# Designing a minibinder against flavodoxin

A phenylalanine sits beside a tryptophan on a loop of our target, a flavodoxin from Bacillales. Nearby, the target's helices present a hydrophobic patch with basic residues at its edge.

Target sequence: MRQEHIYLLFTNTGTLLTKAIRLYTKAEYNHVSLALDLELNEVYSFGRKHFRNPFWGGFVKERTEEGLFQNADCLIYAYAIDPKQSKKLKRALAFFKSRQNSYHYNFLGLFGVILNKPIQRSNAYFCSQFVASLLMEAEITSFNKPPELITPQDIQQIPGLISVYRGKIQDAV

Starting binder, 64 residues: MTELEFLINVLIMMINYYKELKKYYEAFKNDENKDMVRDMEDQLRFGKRMIKSRYEEIVRKAKQ

This is the structural model for those sequences.
Amino acid sequence: MRQEHIYLLFTNTGTLLTKAIRLYTKAEYNHVSLALDLELNEVYSFGRKHFRNPFWGGFVKERTEEGLFQNADCLIYAYAIDPKQSKKLKRALAFFKSRQNSYHYNFLGLFGVILNKPIQRSNAYFCSQFVASLLMEAEITSFNKPPELITPQDIQQIPGLISVYRGKIQDAV
Amino acid sequence: MTELEFLINVLIMMINYYKELKKYYEAFKNDENKDMVRDMEDQLRFGKRMIKSRYEEIVRKAKQ
Repeated sequence: MRQEHIYLLFTNTGTLLTKAIRLYTKAEYNHVSLALDLELNEVYSFGRKHFRNPFWGGFVKERTEEGLFQNADCLIYAYAIDPKQSKKLKRALAFFKSRQNSYHYNFLGLFGVILNKPIQRSNAYFCSQFVASLLMEAEITSFNKPPELITPQDIQQIPGLISVYRGKIQDAV
Repeated sequence: MTELEFLINVLIMMINYYKELKKYYEAFKNDENKDMVRDMEDQLRFGKRMIKSRYEEIVRKAKQ
């Protein structure tokens, strides 16, 4: 019997704004994505939707073999999930996919992180807000603060994460 | 760097992002890009109000 896992991918490929916040807070990474497979064929986050326009953000299926991710350092954690959690997660992801062009990047939410004031905007997320929201909806984990205040560092500190790779992302696959 | 100074720098970055987004929309007009521009305008409006509110709070507390 094989145990089902999800994977958390950490990089510094985030928006210019999250790079600035990373430097201010001295965080290790500015971007986090959810992956359904270790081969990184199914990687999801909120970030740049169009790699030729670095300013266009929203819900994205990330292509880790090209563009923004070339020569990027990464950290990958695995987290074991049960079939109920897997079903809930995949259902939540399917909802995002069905409406993918309706989402926006929640830049204002990052102000909220700095001010410790959660800011919820309809159909708008930043990367760690999105990942935290999915993990909570799937009942995979909980946090002591709302998803609007969750940073990549908070996700990196989830108990039970197993480090499975650290290095250049191009060498992970 | 103070919290207020950092928030102002973040707002400046958002304004520069908005300017580039608007150039992109003018070159490639469609409903999705129009919605992105309008959403960014709303975010800037609210962000300016948050900074003003935080500034007024700091000034008020300094007078106590």

The binder meets this site with two helices. All structures and outcomes here are computed rather than measured, so they may be mistaken. Each step adds mutations to the parent, meaning the best design so far.

1. Suppose the binder carries Y17V and E32S: does it become a poorer binder? Yes, a far poorer one is predicted. On the first helix, Y17 hydrogen-bonds to the backbone of target F55, W56 and G57 and lies against F55 and F107. Valine has neither ring nor hydroxyl, and meets target F111 in a shifted pose. In the binder's loop, S32 gives up a salt bridge to target K49. The parent stays.

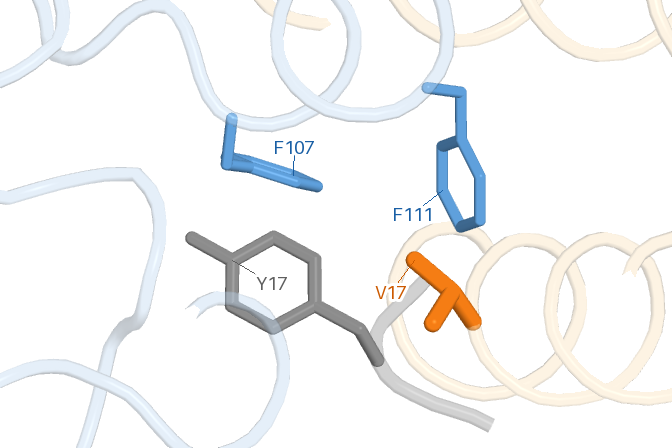
Y17V near target F107 and F111, with the old binder laid onto the new pose, the old side chain gray, the new one orange and target residues blue. In every panel, a dashed line is a polar contact in that particular model; some don't hold up in repeat predictions, and the text doesn't count them.

2. How do E3P and D39N alter the interaction? It is diminished in the model, so neither is kept. On the second helix, neutral N39 still touches target H104 but loses the salt bridge to R121. Position 3 only grazes the target, although proline could also disturb the start of the first helix.

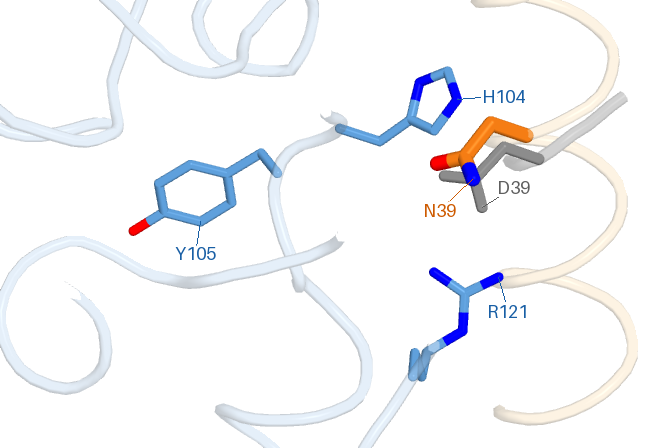
D39N beside target H104, Y105 and R121.

3. Are L11Q and D42E predicted to improve on the parent? No, they are a setback. The longer E42 gains a salt bridge to target R121, while Q11 remains against target F111. Putting a polar amide on that ring may cost more than the new bridge repays.

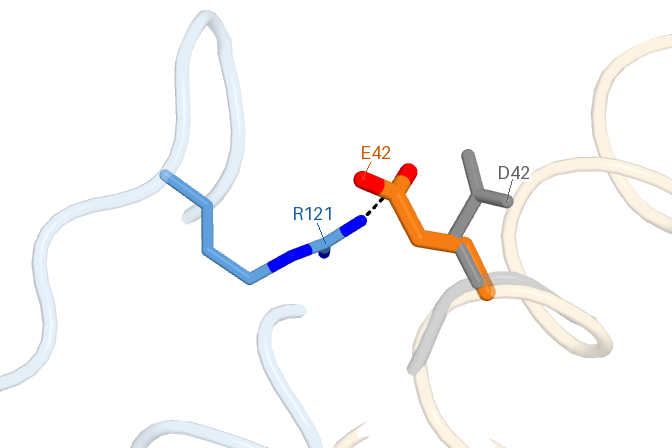
D42E beside target R121.

4. Would Y17E with M50Y make a stronger or a weaker candidate? Far weaker, by prediction. The parent's Y17 lies against target F55 and F107, and its M50 against L108, F111 and I119. A charge and a bulky ring may suit those surfaces poorly, but the variant cannot be placed reliably, so its contacts are unknown.

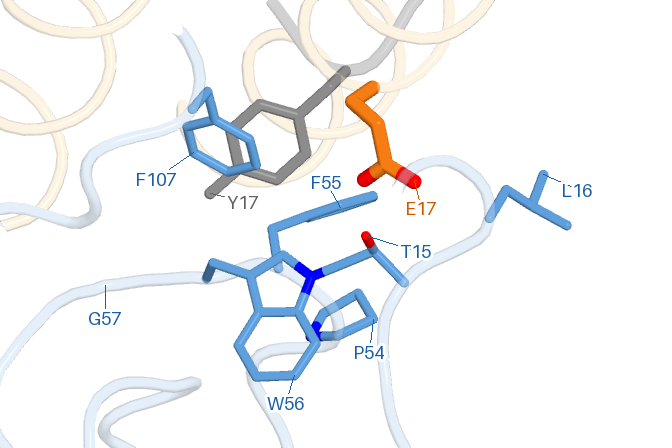
Y17E with target residues including F55, W56, G57 and F107.

5. What effect do N33F and D39E have on binding? The computed effect is about neutral, and the parent stays. In the binder's loop, F33 settles against target W56, while binder Y24 loses its contact there. E39 keeps both target H104 and the bridge to R121, suggesting that either acid can serve here.

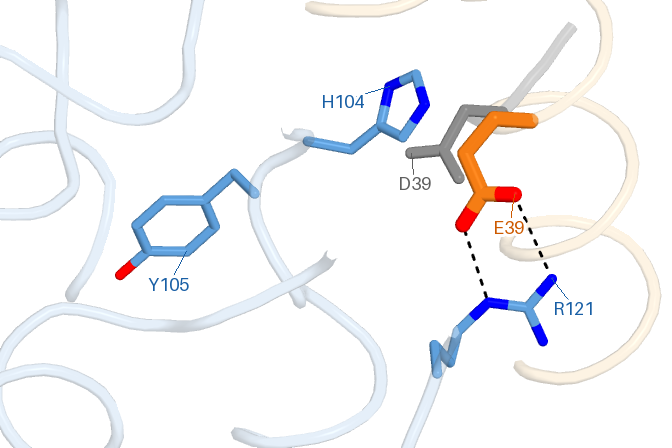
D39E beside target H104, Y105 and R121.

6. Is a variant with D35E and M50F worse at binding than the parent? Yes, it is predicted to be far worse. Lengthening D35 removes its hydrogen bond to target H104. Farther along the second helix, F50 adds contact with target L115 as binder R54 loses it. Either mutation could be responsible.

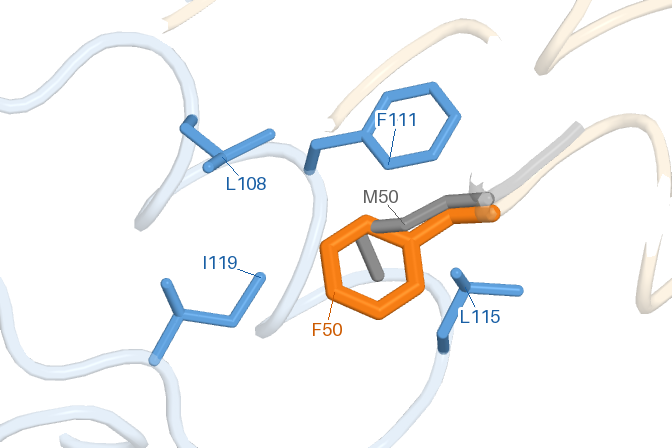
M50F among target L108, F111, L115 and I119.

7. With N9F and E32D in place, would the binder be poorer? No, it is predicted to be far better, and becomes the parent. Neither new residue holds a steady contact, and the shorter D32 loses target K49 and N101. The pose shifts, bringing binder V10 onto target L115 and binder Y17 onto target L108 and F111. That hydrophobic packing may explain the gain, but the contacts do not reveal which mutation produces it.

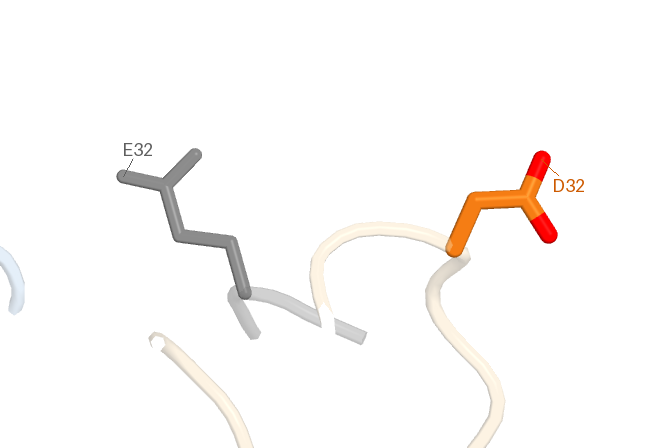
E32D, with the old binder laid onto the new pose and no target residue near enough to draw.

8. What do D39L and M40L do to the interaction? They greatly diminish it in the model. L39 still rests on target W56 and H104 but cannot pair with the charge of R121. Branched L40 largely lets go of target N53, and binder Q43 loses its hydrogen bond to the target's F55 backbone. These polar losses plausibly contribute.

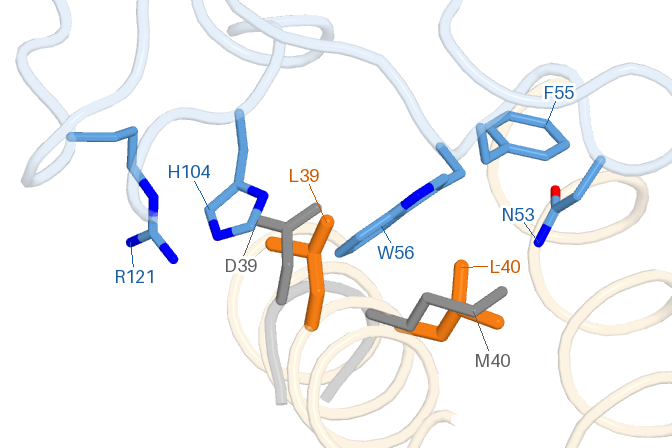
D39L and M40L near target N53, F55, W56, H104 and R121.

9. Should we expect F28T and D39F to be an improvement? No, a large step backward is predicted. Small T28 loses the ring's contacts with target R52 and N53. F39 keeps target H104 but gives up W56 and the R121 bridge. The pose also shifts, taking binder M14 off target F111.

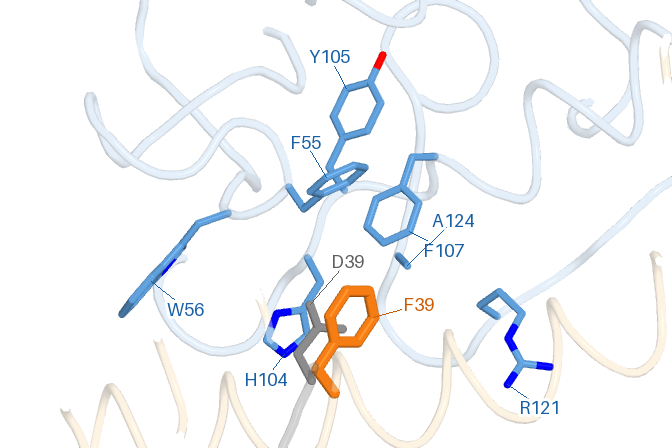
D39F with target residues including W56, H104 and R121.

10. Do V10L and L21N give a stronger or a weaker candidate? Much weaker, the prediction suggests. Both sit on the first helix, where L10 adds target F111 and I114 to its L115 contact and N21 stays against target F55. The larger leucine may crowd the interface, and asparagine is probably a poor partner for an aromatic ring.

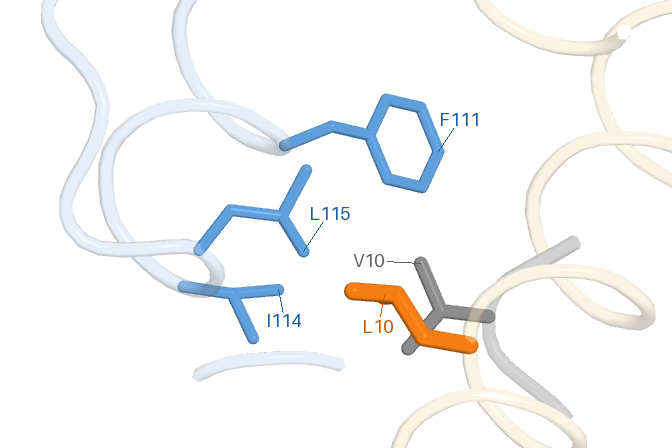
V10L against target F111, I114 and L115.

11. How does V10L affect binding when paired with L21M? Unfavourably: predicted binding suffers, and the parent stays. The two positions touch the same target residues as in step 10, yet the loss is smaller. Only position 21 differs between these variants, which suggests that target F55 prefers nonpolar methionine to asparagine.

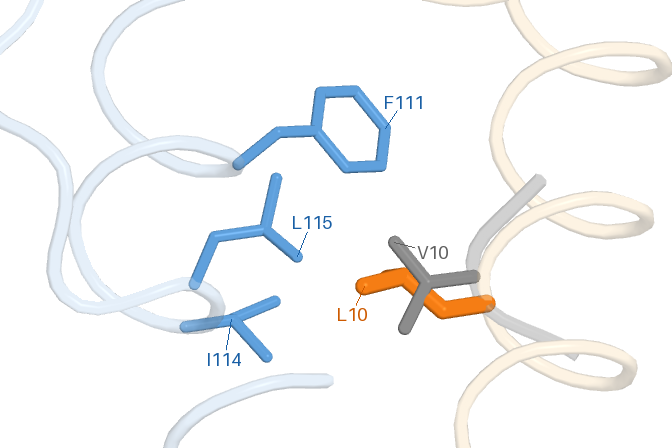
V10L with target F111, I114 and L115 alongside.

12. Does a design with F6L and G47R bind worse than the parent? Yes, far worse in the model. Early in the first helix, F6 spans target Y24 and I114, whereas leucine reaches only the tyrosine. On the second helix, R47 brings a long, charged side chain against target L108, a likely mismatch where glycine takes up almost no room.

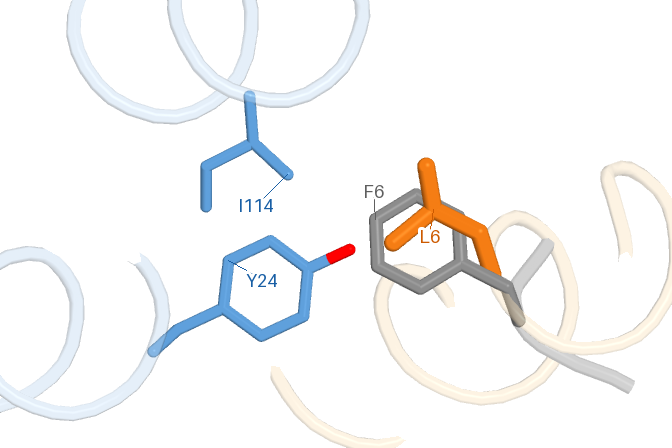
F6L beside target Y24 and I114.

13. Suppose F6Q and Q43I are introduced: is the binder poorer? Yes, much poorer by prediction. Q6 removes the ring that meets target Y24 and I114, and isoleucine's side chain cannot replace the hydrogen bond from Q43 to the target's F55 backbone. No dependable pose emerges, so these explanations rest on the parent's contacts alone.

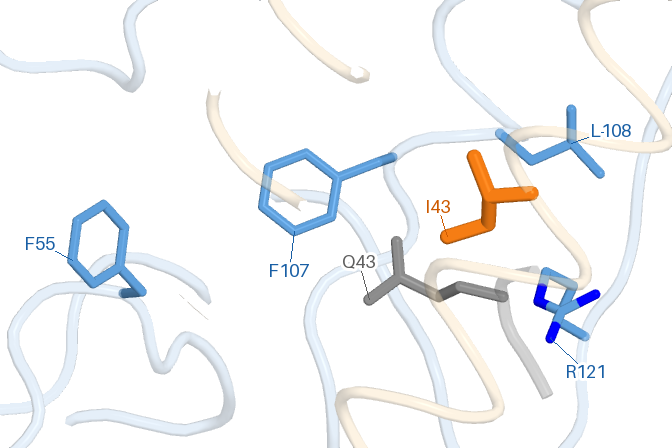
Q43I with target F55, F107, L108 and R121.

14. How do F46D and R54Q change the interaction? It is predicted to be enhanced, and both second-helix mutations pass into the new parent. Position 46 trades packing on target L108, I119 and R121 for a salt bridge to R121, while binder D39 loses its own bridge. Q54 keeps target L115 and removes a positive charge near target K117, and binder M50 gains target F111. Better charge matching is a likely reason, though neither mutation is tested alone.

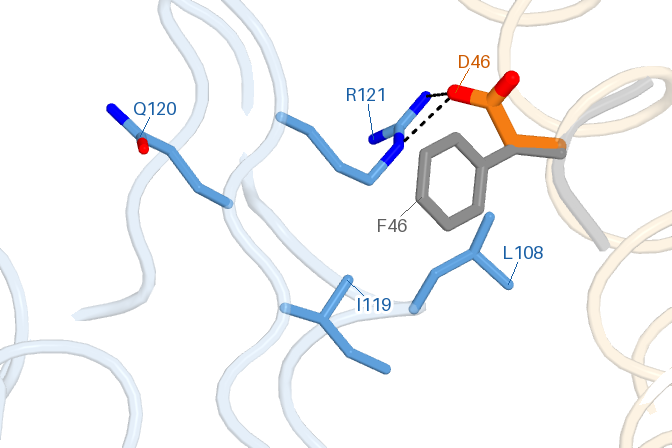
F46D near target L108, I119, Q120 and R121.

15. Is Y24I with D39V predicted to be an advance? No, it is a step backward. Binder I24 keeps target F55 and exchanges P54 for N53, while V39 loses target W56. D39 has no salt bridge to lose in this parent, so the cost may lie in packing, including lost contacts from binder M50 and Q54 to target I119 and L115.

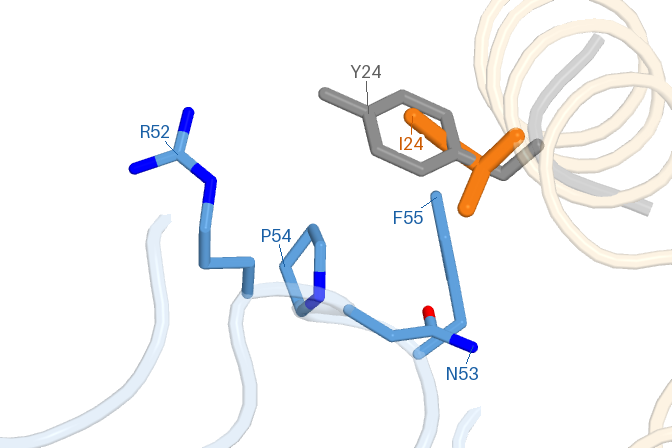
Y24I beside target R52, N53, P54 and F55.

16. Would M13Y and D46N strengthen or weaken the candidate? They weaken it, according to the model. On the first helix, Y13 reaches target L17, A20 and F111, but neutral N46 loses the bridge to target R121. Binder D39 and D42 pair with that arginine instead. Perhaps the placement of the acid matters, or the tyrosine is too bulky.

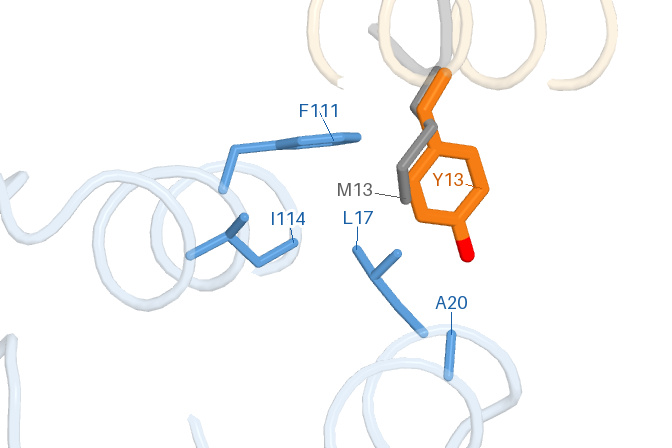
M13Y among target L17, A20, F111 and I114.

17. What is the effect of E20L and M50F? Roughly neutral: predicted binding holds, and neither is kept. L20 stays on target F55, and F50 exchanges target F111 for L115. Binder Q54 and E57 gain polar contacts with target K117, while binder Y17 loses target L108. Unlike in step 6, M50F is tolerated, though both the parent and the accompanying mutation differ.

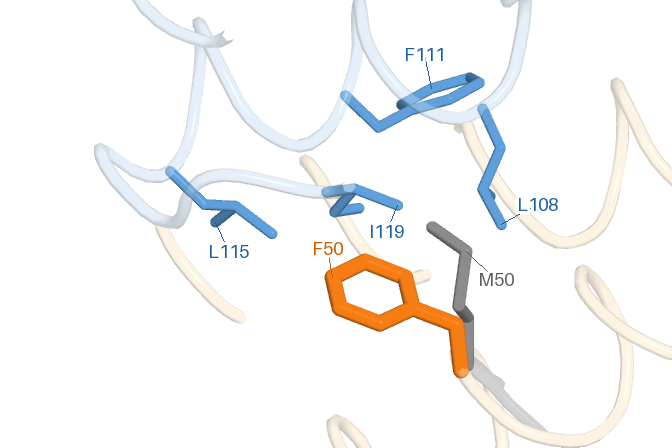
M50F beside target L108, F111, L115 and I119.

18. Is the variant with Y24F and F28Y worse than the parent? No, the two are predicted to be comparable, and the parent stays. F24 keeps target P54 and F55 and adds N53, while Y28 keeps target N53 but loses R52. Both positions remain aromatic, so the rings may matter more than the hydroxyl.

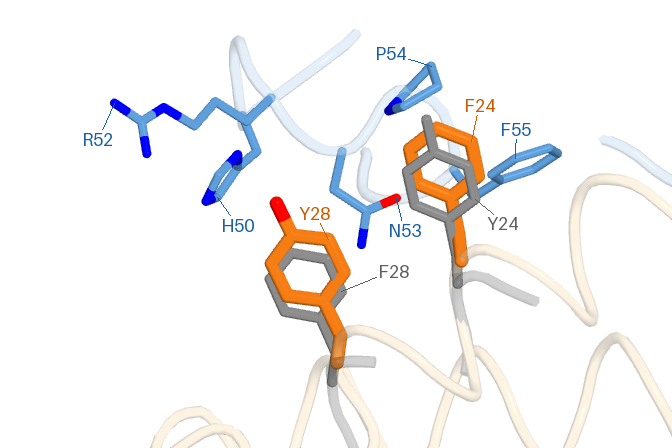
Y24F and F28Y near target H50, R52, N53, P54 and F55.

The best design comes from step 14. It carries N9F, E32D, F46D and R54Q, has a confidently modelled interface, and is predicted to bind far better than the start.

Final sequence: MTELEFLIFVLIMMINYYKELKKYYEAFKNDDNKDMVRDMEDQLRDGKRMIKSQYEEIVRKAKQ

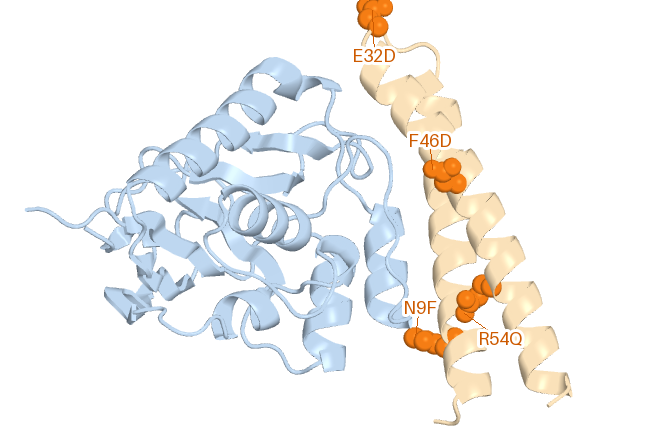
The final complex, with the target pale blue, the binder pale orange and side chains that differ from the start as orange spheres.

So what does this target want? The predictions favour a largely hydrophobic first helix, with binder Y17 spanning target F55, F107, L108 and F111. Binder F6, V10 and M14 cover the target's helical patch, joined by M50 from the second helix. Nonpolar L21 and aromatic rings at binder positions 24 and 28 line the target's F55 loop, and binder Q43 hydrogen-bonds to its backbone. The favoured pose arrives with binder F9 and D32, although neither makes a steady contact.

At the basic edge, the predictions favour an acid at binder position 46 facing target R121, another acid at 39, and neutral glutamine at 54 near target K117. They disfavour designs that replace binder Y17 or F6, remove those acids, put polar side chains at 11 or 21, or enlarge 10 or 47. Because every step pairs two mutations, these preferences for single positions remain inferences.